Designing a minibinder against a Nocardia mRNA interferase

The target was an mRNA interferase from Nocardia, and the binder was a helical miniprotein of 89 residues.

Target sequence: MSAASRFRPGDVVWTDLSPTKGREQRGRRPAVIISTTDYLRAVRDLVIVVPVTTTDRAWPHHVRLRGEAVGLKASFAMTEQPRTISTARIAGIAGTVDARTLGAIRRWISDFAVMEA

Starting binder sequence: MSEEEKKKKIKKLLKILYLGFWLNFQAVPDPKISKELLNALDESVETADPDPIVNAFEKYSKEPGEAIDFARKLIKALKEAVEEIYAAN

Co-folded model of the target and the binder:
């Protein structure tokens, strides 16, 4: 069997903050993996994530997580802030959002990333 | 496999990788480089041809930074998948 990624679309993961040159910040932050299965298979050591906040700003593009990842309070995927991270920055898998939640997150990402004429 | 079938597979592959390329290319600090890479990405998708994005990236492949490092990994994945498509006969 071919090696499969240990991550799946919709996984909620604990991420270490990305190191920046000349500066480090501590702390783990939850994020939702939005990479497709095909992307994860093609690109083994990178994932695309959306960071999660517990702050409810009531913005429609901050998608509430359903399925209670990691016993978190009400939590929101900040879909305007997608980013690539190395899988080396993932400290663990906390849970998985349901398909409706993942679809809503991906729909907002598509709206932000779709090229306009 | 026909040339038409190869182009369909290449276009699908480019669409699978599109968001990854877009995120890393737009994160390149030099806006001239970022714009050139983003334009090449769009050209490759429109023409179903990996060459515009591969050739544009090669000009900057030695640039420092996380965005370029991640883009290099994406280019490697693209090249490997394209080679598999062409070798399928």

The site centred on a largely hydrophobic patch formed by the target's Tyr39, Val43, Leu46 and Ile48, beside a strand running from Arg83 to Ser86. The binder met it with helices 1 and 4. All structures and outcomes here were computed rather than measured, so real binding may differ.

1. The first round put lysine in place of Trp22 and leucine in place of Asn24, both on binder helix 1. The tryptophan had rested on target Ala113, while the asparagine grazed target Thr84. The modelled interaction became much stronger, and this variant became the current lead. Lys22 still touched Ala113, and Leu24 packed against Thr84, perhaps suiting its methyl group, though neither substitution could be credited alone.

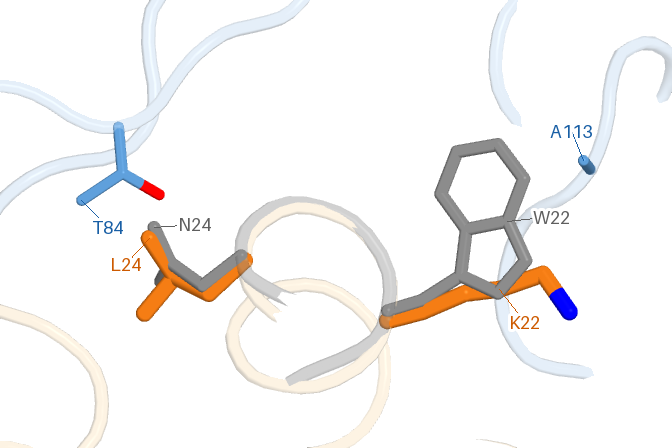
Lysine in place of Trp22 and leucine in place of Asn24 near target Thr84 and Ala113, with old side chains gray, new ones orange and target residues blue. Throughout, dashed lines are the polar contacts of just the one model drawn; the description keeps to bonds found in a majority of the models.

2. Next came tyrosine in place of Leu17 on helix 1 and methionine in place of Leu74 on helix 4. Both leucines had touched target Tyr39, and Leu74 also met target Val43. The pair was predicted to destabilize the complex greatly. Tyr17 added contacts with target Ala42 and Val43, while Met74 lost Val43, suggesting that the branched leucines fitted this surface better.

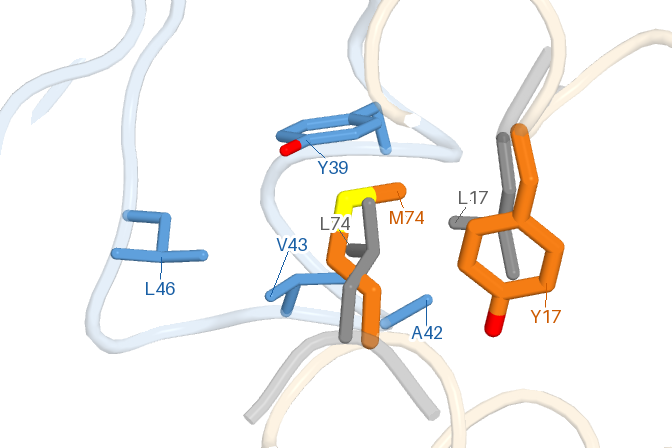
Tyrosine in place of Leu17 and methionine in place of Leu74, near target Tyr39, Ala42 and Val43.

3. Arginine went in place of Leu19, a helix 1 residue lying against target Ile48. The modelled interaction grew far weaker. No reliable bound arrangement emerged, probably because burying a charge against this hydrophobic patch was costly.

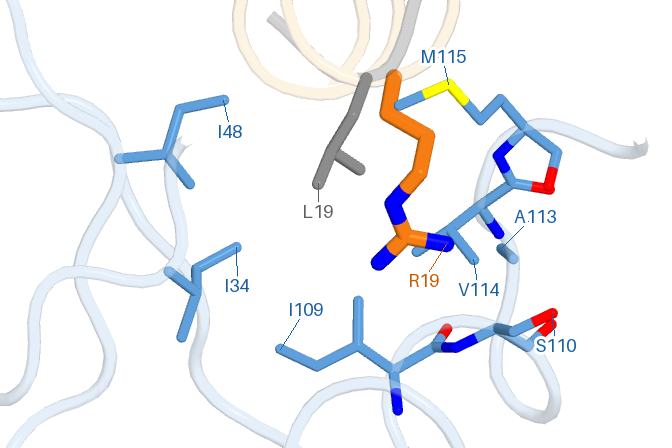
Arginine in place of Leu19, overlaid on the lead's pose near target Ile48 and Ile109.

4. Tryptophan in place of Leu19 altered the same contact with target Ile48. The complex was predicted to be less stable. The ring kept Ile48 and also reached target Ile109 and Ala113, so the contacts alone did not explain the loss.

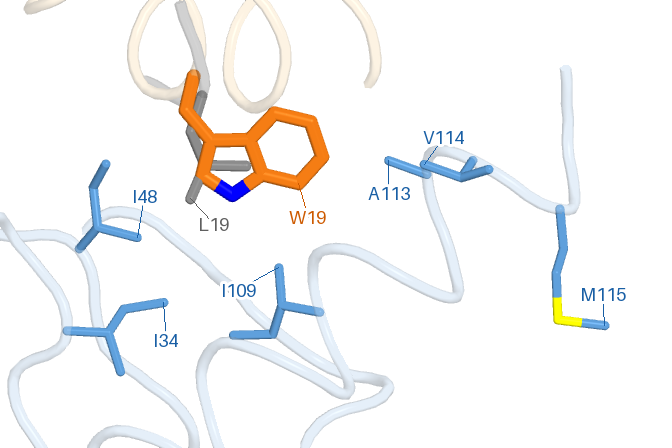
Tryptophan in place of Leu19, near target Ile48, Ile109 and Ala113.

5. Helix 1 received valine in place of Lys12, histidine in place of Lys15, serine in place of Gly20 and glutamine in place of Leu24. Lys12 had lacked a consistent partner, Lys15 brushed the target's C-terminal tail, Gly20 skimmed target Tyr39, Ile48 and Thr84, and Leu24 leaned on Thr84. The modelled interaction weakened sharply. The binder could not be placed with confidence, and the responsible substitution remained unclear.

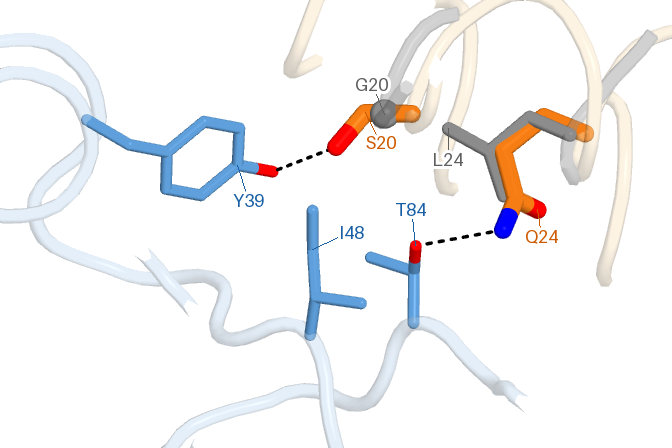
Serine in place of Gly20 and glutamine in place of Leu24, near target Tyr39, Ile48 and Thr84.

6. This round paired tyrosine in place of Ile16 with serine in place of Gly20. The isoleucine had covered target Asp38 and Tyr39, while the glycine made only light contacts. Destabilization was predicted. Tyr16 hydrogen-bonded to Asp38, and Ser20 to target Tyr39 and Thr84, but binder positions 16 and 74 both lost their packing against Tyr39. The new bonds may not have repaid that loss.

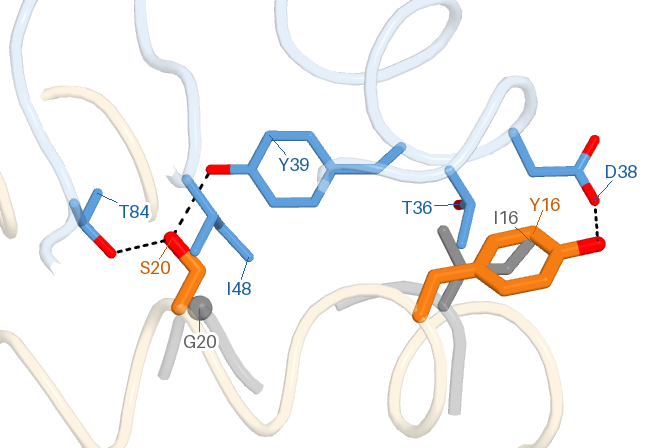
Tyrosine in place of Ile16 and serine in place of Gly20, near target Asp38, Tyr39 and Thr84.

7. Tyrosine was tried in place of Lys15, which had brushed target Met115, Glu116 and Ala117. A much weaker modelled interaction followed. The ring found no lasting partner, and removing the positive charge may have cost an attraction to the target's acidic tail.

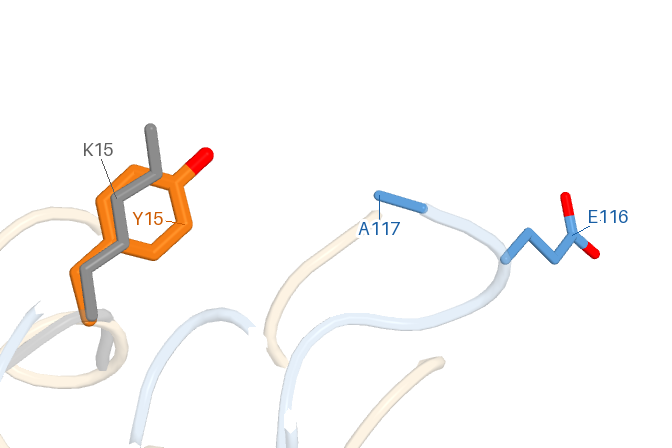
Tyrosine in place of Lys15, near target Glu116 and Ala117.

8. Helix 1 took leucine in place of Lys15, aspartate in place of Leu17, valine in place of Leu19 and arginine in place of Leu24. The lysine had grazed the target's tail, and the leucines had met target Tyr39, Ile48 and Thr84, respectively. These substitutions were predicted to destabilize the complex severely. No dependable binding geometry remained, plausibly because two packing side chains had become charged.

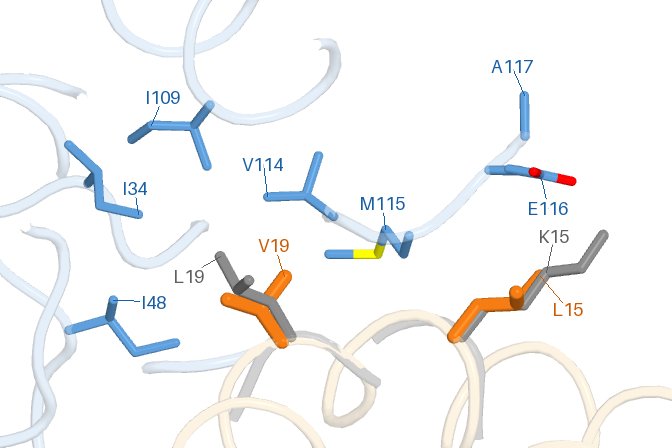
Valine in place of Leu19 and leucine in place of Lys15, overlaid on the lead's pose near target Ile48 and Met115.

9. Methionine in place of Leu17 accompanied three helix 4 substitutions: histidine in place of Glu66, phenylalanine in place of Leu74 and leucine in place of Ala77. Both original leucines had contacted target Tyr39, Ala77 skimmed target Ala42 and Val43, and Glu66 had no regular partner. The modelled interaction became far weaker. The binder's placement was uncertain, and crowding around Val43 was one possible cause.

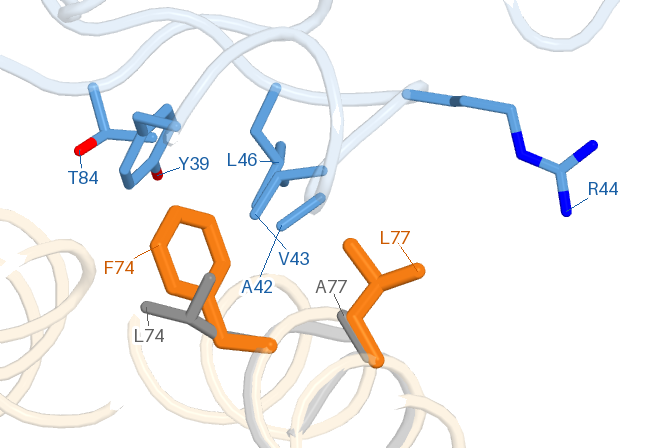
Phenylalanine in place of Leu74 and leucine in place of Ala77, overlaid on the lead's pose near target Tyr39 and Val43.

10. Helix 4 received proline in place of Phe70 and lysine in place of Leu74. The ring had spanned target Leu46, Thr84, Ile85 and Ser86, and the leucine had touched target Tyr39 and Val43. Predicted stability fell steeply, leaving no convincing docked position. Proline may have distorted the helix, and lysine probably suited the hydrophobic surface poorly.

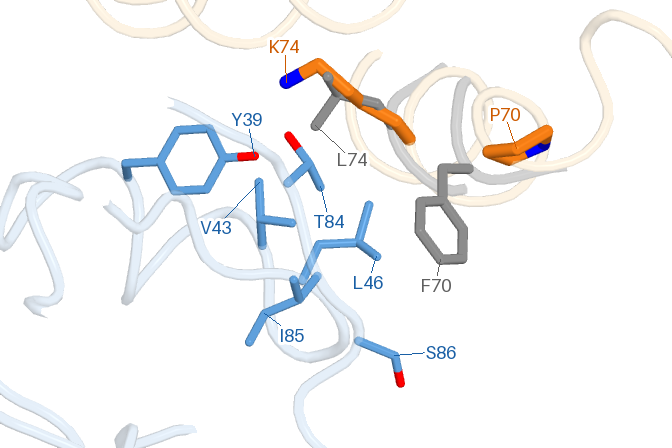
Proline in place of Phe70 and lysine in place of Leu74, overlaid on the lead's pose near target Val43, Leu46 and Thr84.

11. Asparagine alone went in place of Phe70, which lay across target Leu46 and the Thr84 strand. This was predicted to stabilize the complex and was carried into the current lead. Asn70 kept only Leu46, but binder Gly20 gained a backbone hydrogen bond to Thr84, and binder Leu23 reached target Arg83. Binder Lys73 traded its salt bridge with target Asp45 for packing. Removing the ring possibly let helix 1 settle against the strand.

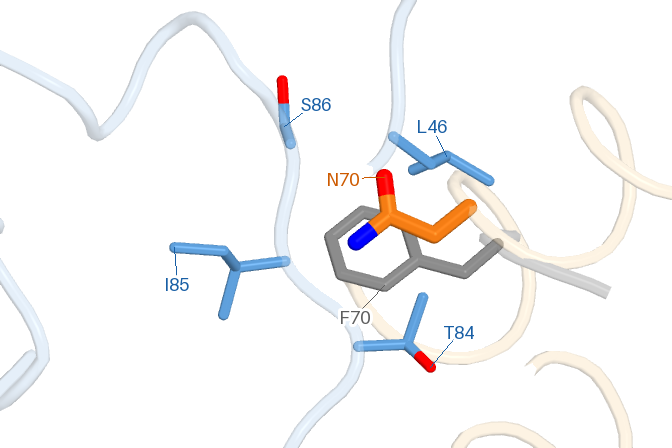
Asparagine in place of Phe70, near target Leu46, Thr84, Ile85 and Ser86.

12. Tryptophan in place of Leu19 was combined with tyrosine in place of Ala77. The leucine had rested on target Ile48, and the alanine had grazed target Ala42 and Val43. The modelled interaction weakened greatly. Tyr77 met Val43 and hydrogen-bonded to target Asp45, but Trp19 left Ile48 for target Ala113, and binder Lys73 lost its packing against Asp45 and Leu46. The bulky rings apparently displaced useful contacts.

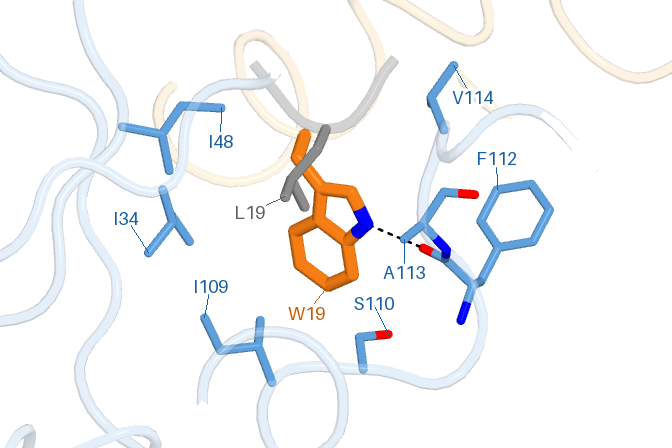
Tryptophan in place of Leu19, near target Ile48 and Ala113.

13. This round brought threonine in place of Ile16, alanine in place of Gly20, glutamate in place of Gln26 and, on helix 4, asparagine in place of Ala81. Ile16 had touched target Asp38 and Tyr39, Gly20 and Gln26 had hydrogen-bonded to target Thr84 and Glu116, respectively, and Ala81 had no stable partner. The modelled interaction strengthened, and all four entered the current lead. Thr16 retained both contacts, while Glu26 lost its bond. Ala20 kept the backbone bond and added packing against target Tyr39 and Ile48, and Asn81 hydrogen-bonded to the backbone of target Ala42. Either addition might have helped, but neither was tested alone.

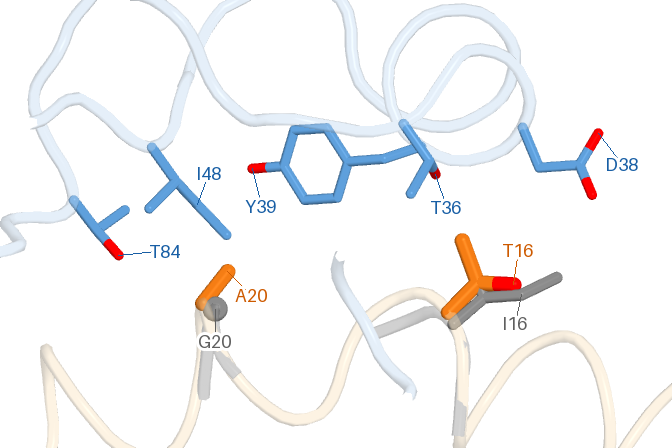
Threonine in place of Ile16 and alanine in place of Gly20, near target Asp38, Tyr39, Ile48 and Thr84.

14. Methionine went in place of Leu23, which had packed from helix 1 against target Pro82 and Arg83. A large destabilization was predicted. Met23 kept both contacts and added target Ile48, but binder Ala20 lost its backbone bond to target Thr84. The longer side chain may have nudged the helix off the strand.

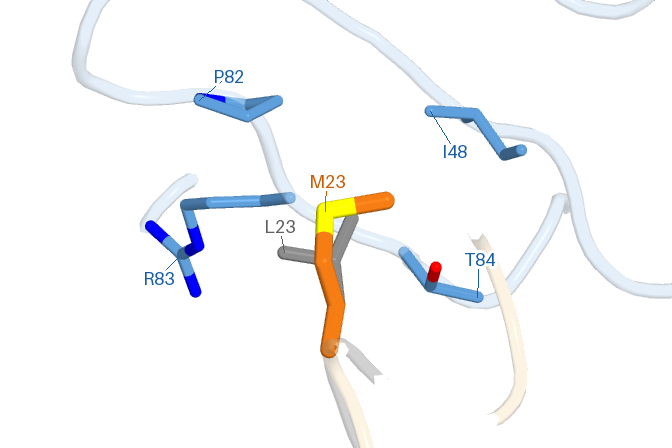
Methionine in place of Leu23, near target Ile48, Pro82, Arg83 and Thr84.

15. The binder took arginine in place of Tyr18, tyrosine in place of Leu19, arginine in place of Lys73 and glycine in place of Leu74. On the target, Tyr18 had met Asp111 and Phe112; Leu19, Ile48 and Asp111; Lys73, Asp45 and Leu46; and Leu74, Val43 and Leu46. The modelled interaction was much weaker. Tyr19 spread across more surface and Arg73 reached target Ser86, but Arg18 disengaged and Gly74 scarcely reached Leu46. Lost packing probably outweighed the gains.

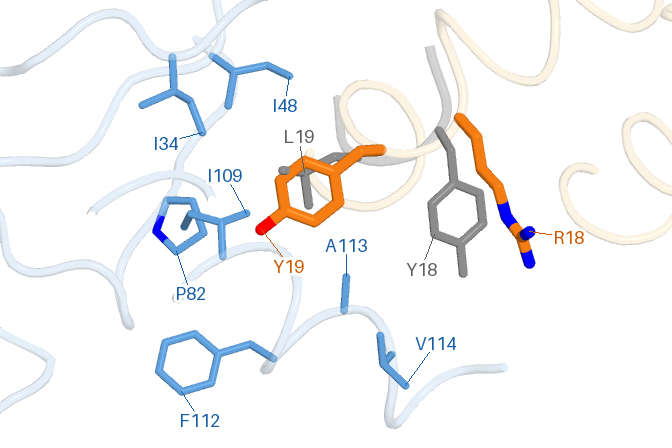
Tyrosine in place of Leu19 and arginine in place of Tyr18, near target Ile48, Pro82 and Phe112.

16. Glycine was put in place of Lys73, which had lain against target Asp45 and Leu46. Predicted stability was essentially unchanged, and the current lead kept its lysine. Gly73 only brushed Leu46, suggesting that the lysine's contacts brought little net benefit.

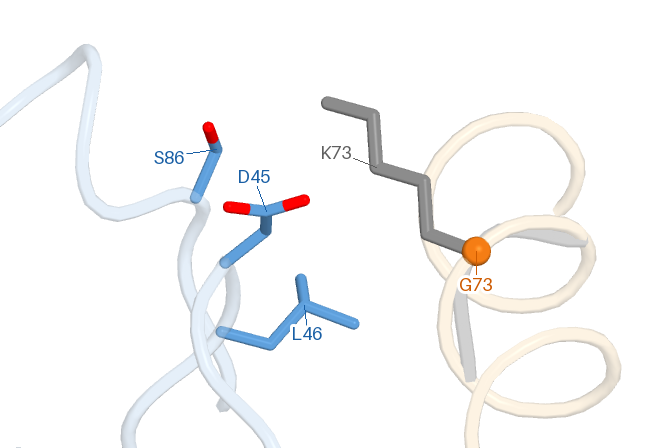
Glycine in place of Lys73, near target Asp45, Leu46 and Ser86.

17. This round combined glutamate in place of Ala20, phenylalanine in place of Leu23, glutamine in place of Glu66 and phenylalanine in place of Lys73. Ala20 had engaged target Tyr39, Ile48 and Thr84, Leu23 target Pro82 and Arg83, and Lys73 target Asp45 and Leu46. Glu66 had formed a hydrogen bond with target Ser18 and a salt bridge with target Arg89. The modelled interaction weakened drastically, with no trustworthy bound arrangement. A buried charge at position 20 and the loss of the salt bridge were plausible causes.

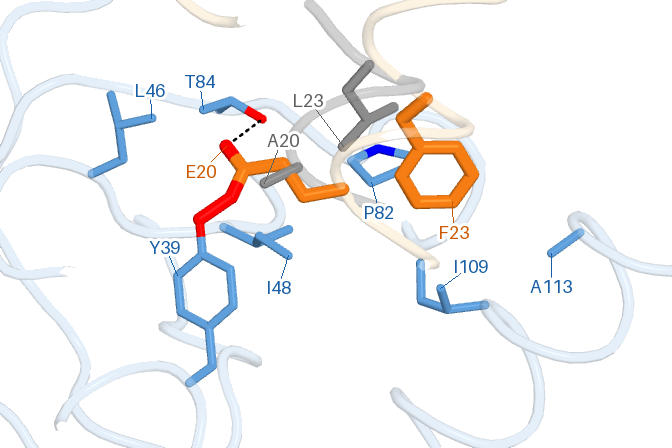
Glutamate in place of Ala20 and phenylalanine in place of Leu23, overlaid on the lead's pose near target Tyr39, Ile48 and Pro82.

The best design overall came from round 13 and was predicted to form a far more stable complex than the starting binder. It carried Thr16, Ala20, Lys22, Leu24, Glu26, Asn70 and Asn81.

Final binder sequence: MSEEEKKKKIKKLLKTLYLAFKLLFEAVPDPKISKELLNALDESVETADPDPIVNAFEKYSKEPGEAIDNARKLIKALKENVEEIYAAN

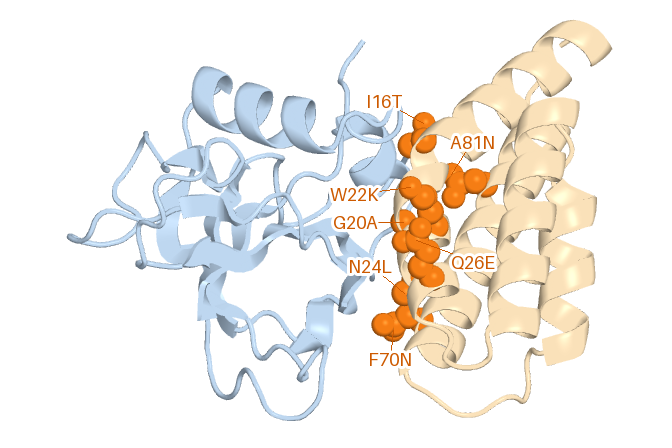
The whole final complex, with the target pale blue, the binder pale orange and side chains that differ from the start as orange spheres.

For this target, the predictions favored binder leucines at 17, 19, 23 and 24, facing target Tyr39, Ile48, Pro82 and Thr84, respectively, and at 74, facing target Val43 and Leu46. The evidence was firmest at 19 and 23, where single substitutions were tested. They also favored lysine at 15, a small residue at 20 with its backbone bonded to Thr84, and asparagine over phenylalanine at 70. Binder Glu66 and Asn81 supplied polar contacts whose individual value was untested, while the side chain at 73 appeared dispensable. The predictions argued against charges or bulky rings on the hydrophobic patch, and against extra contacts gained at the expense of the existing fit.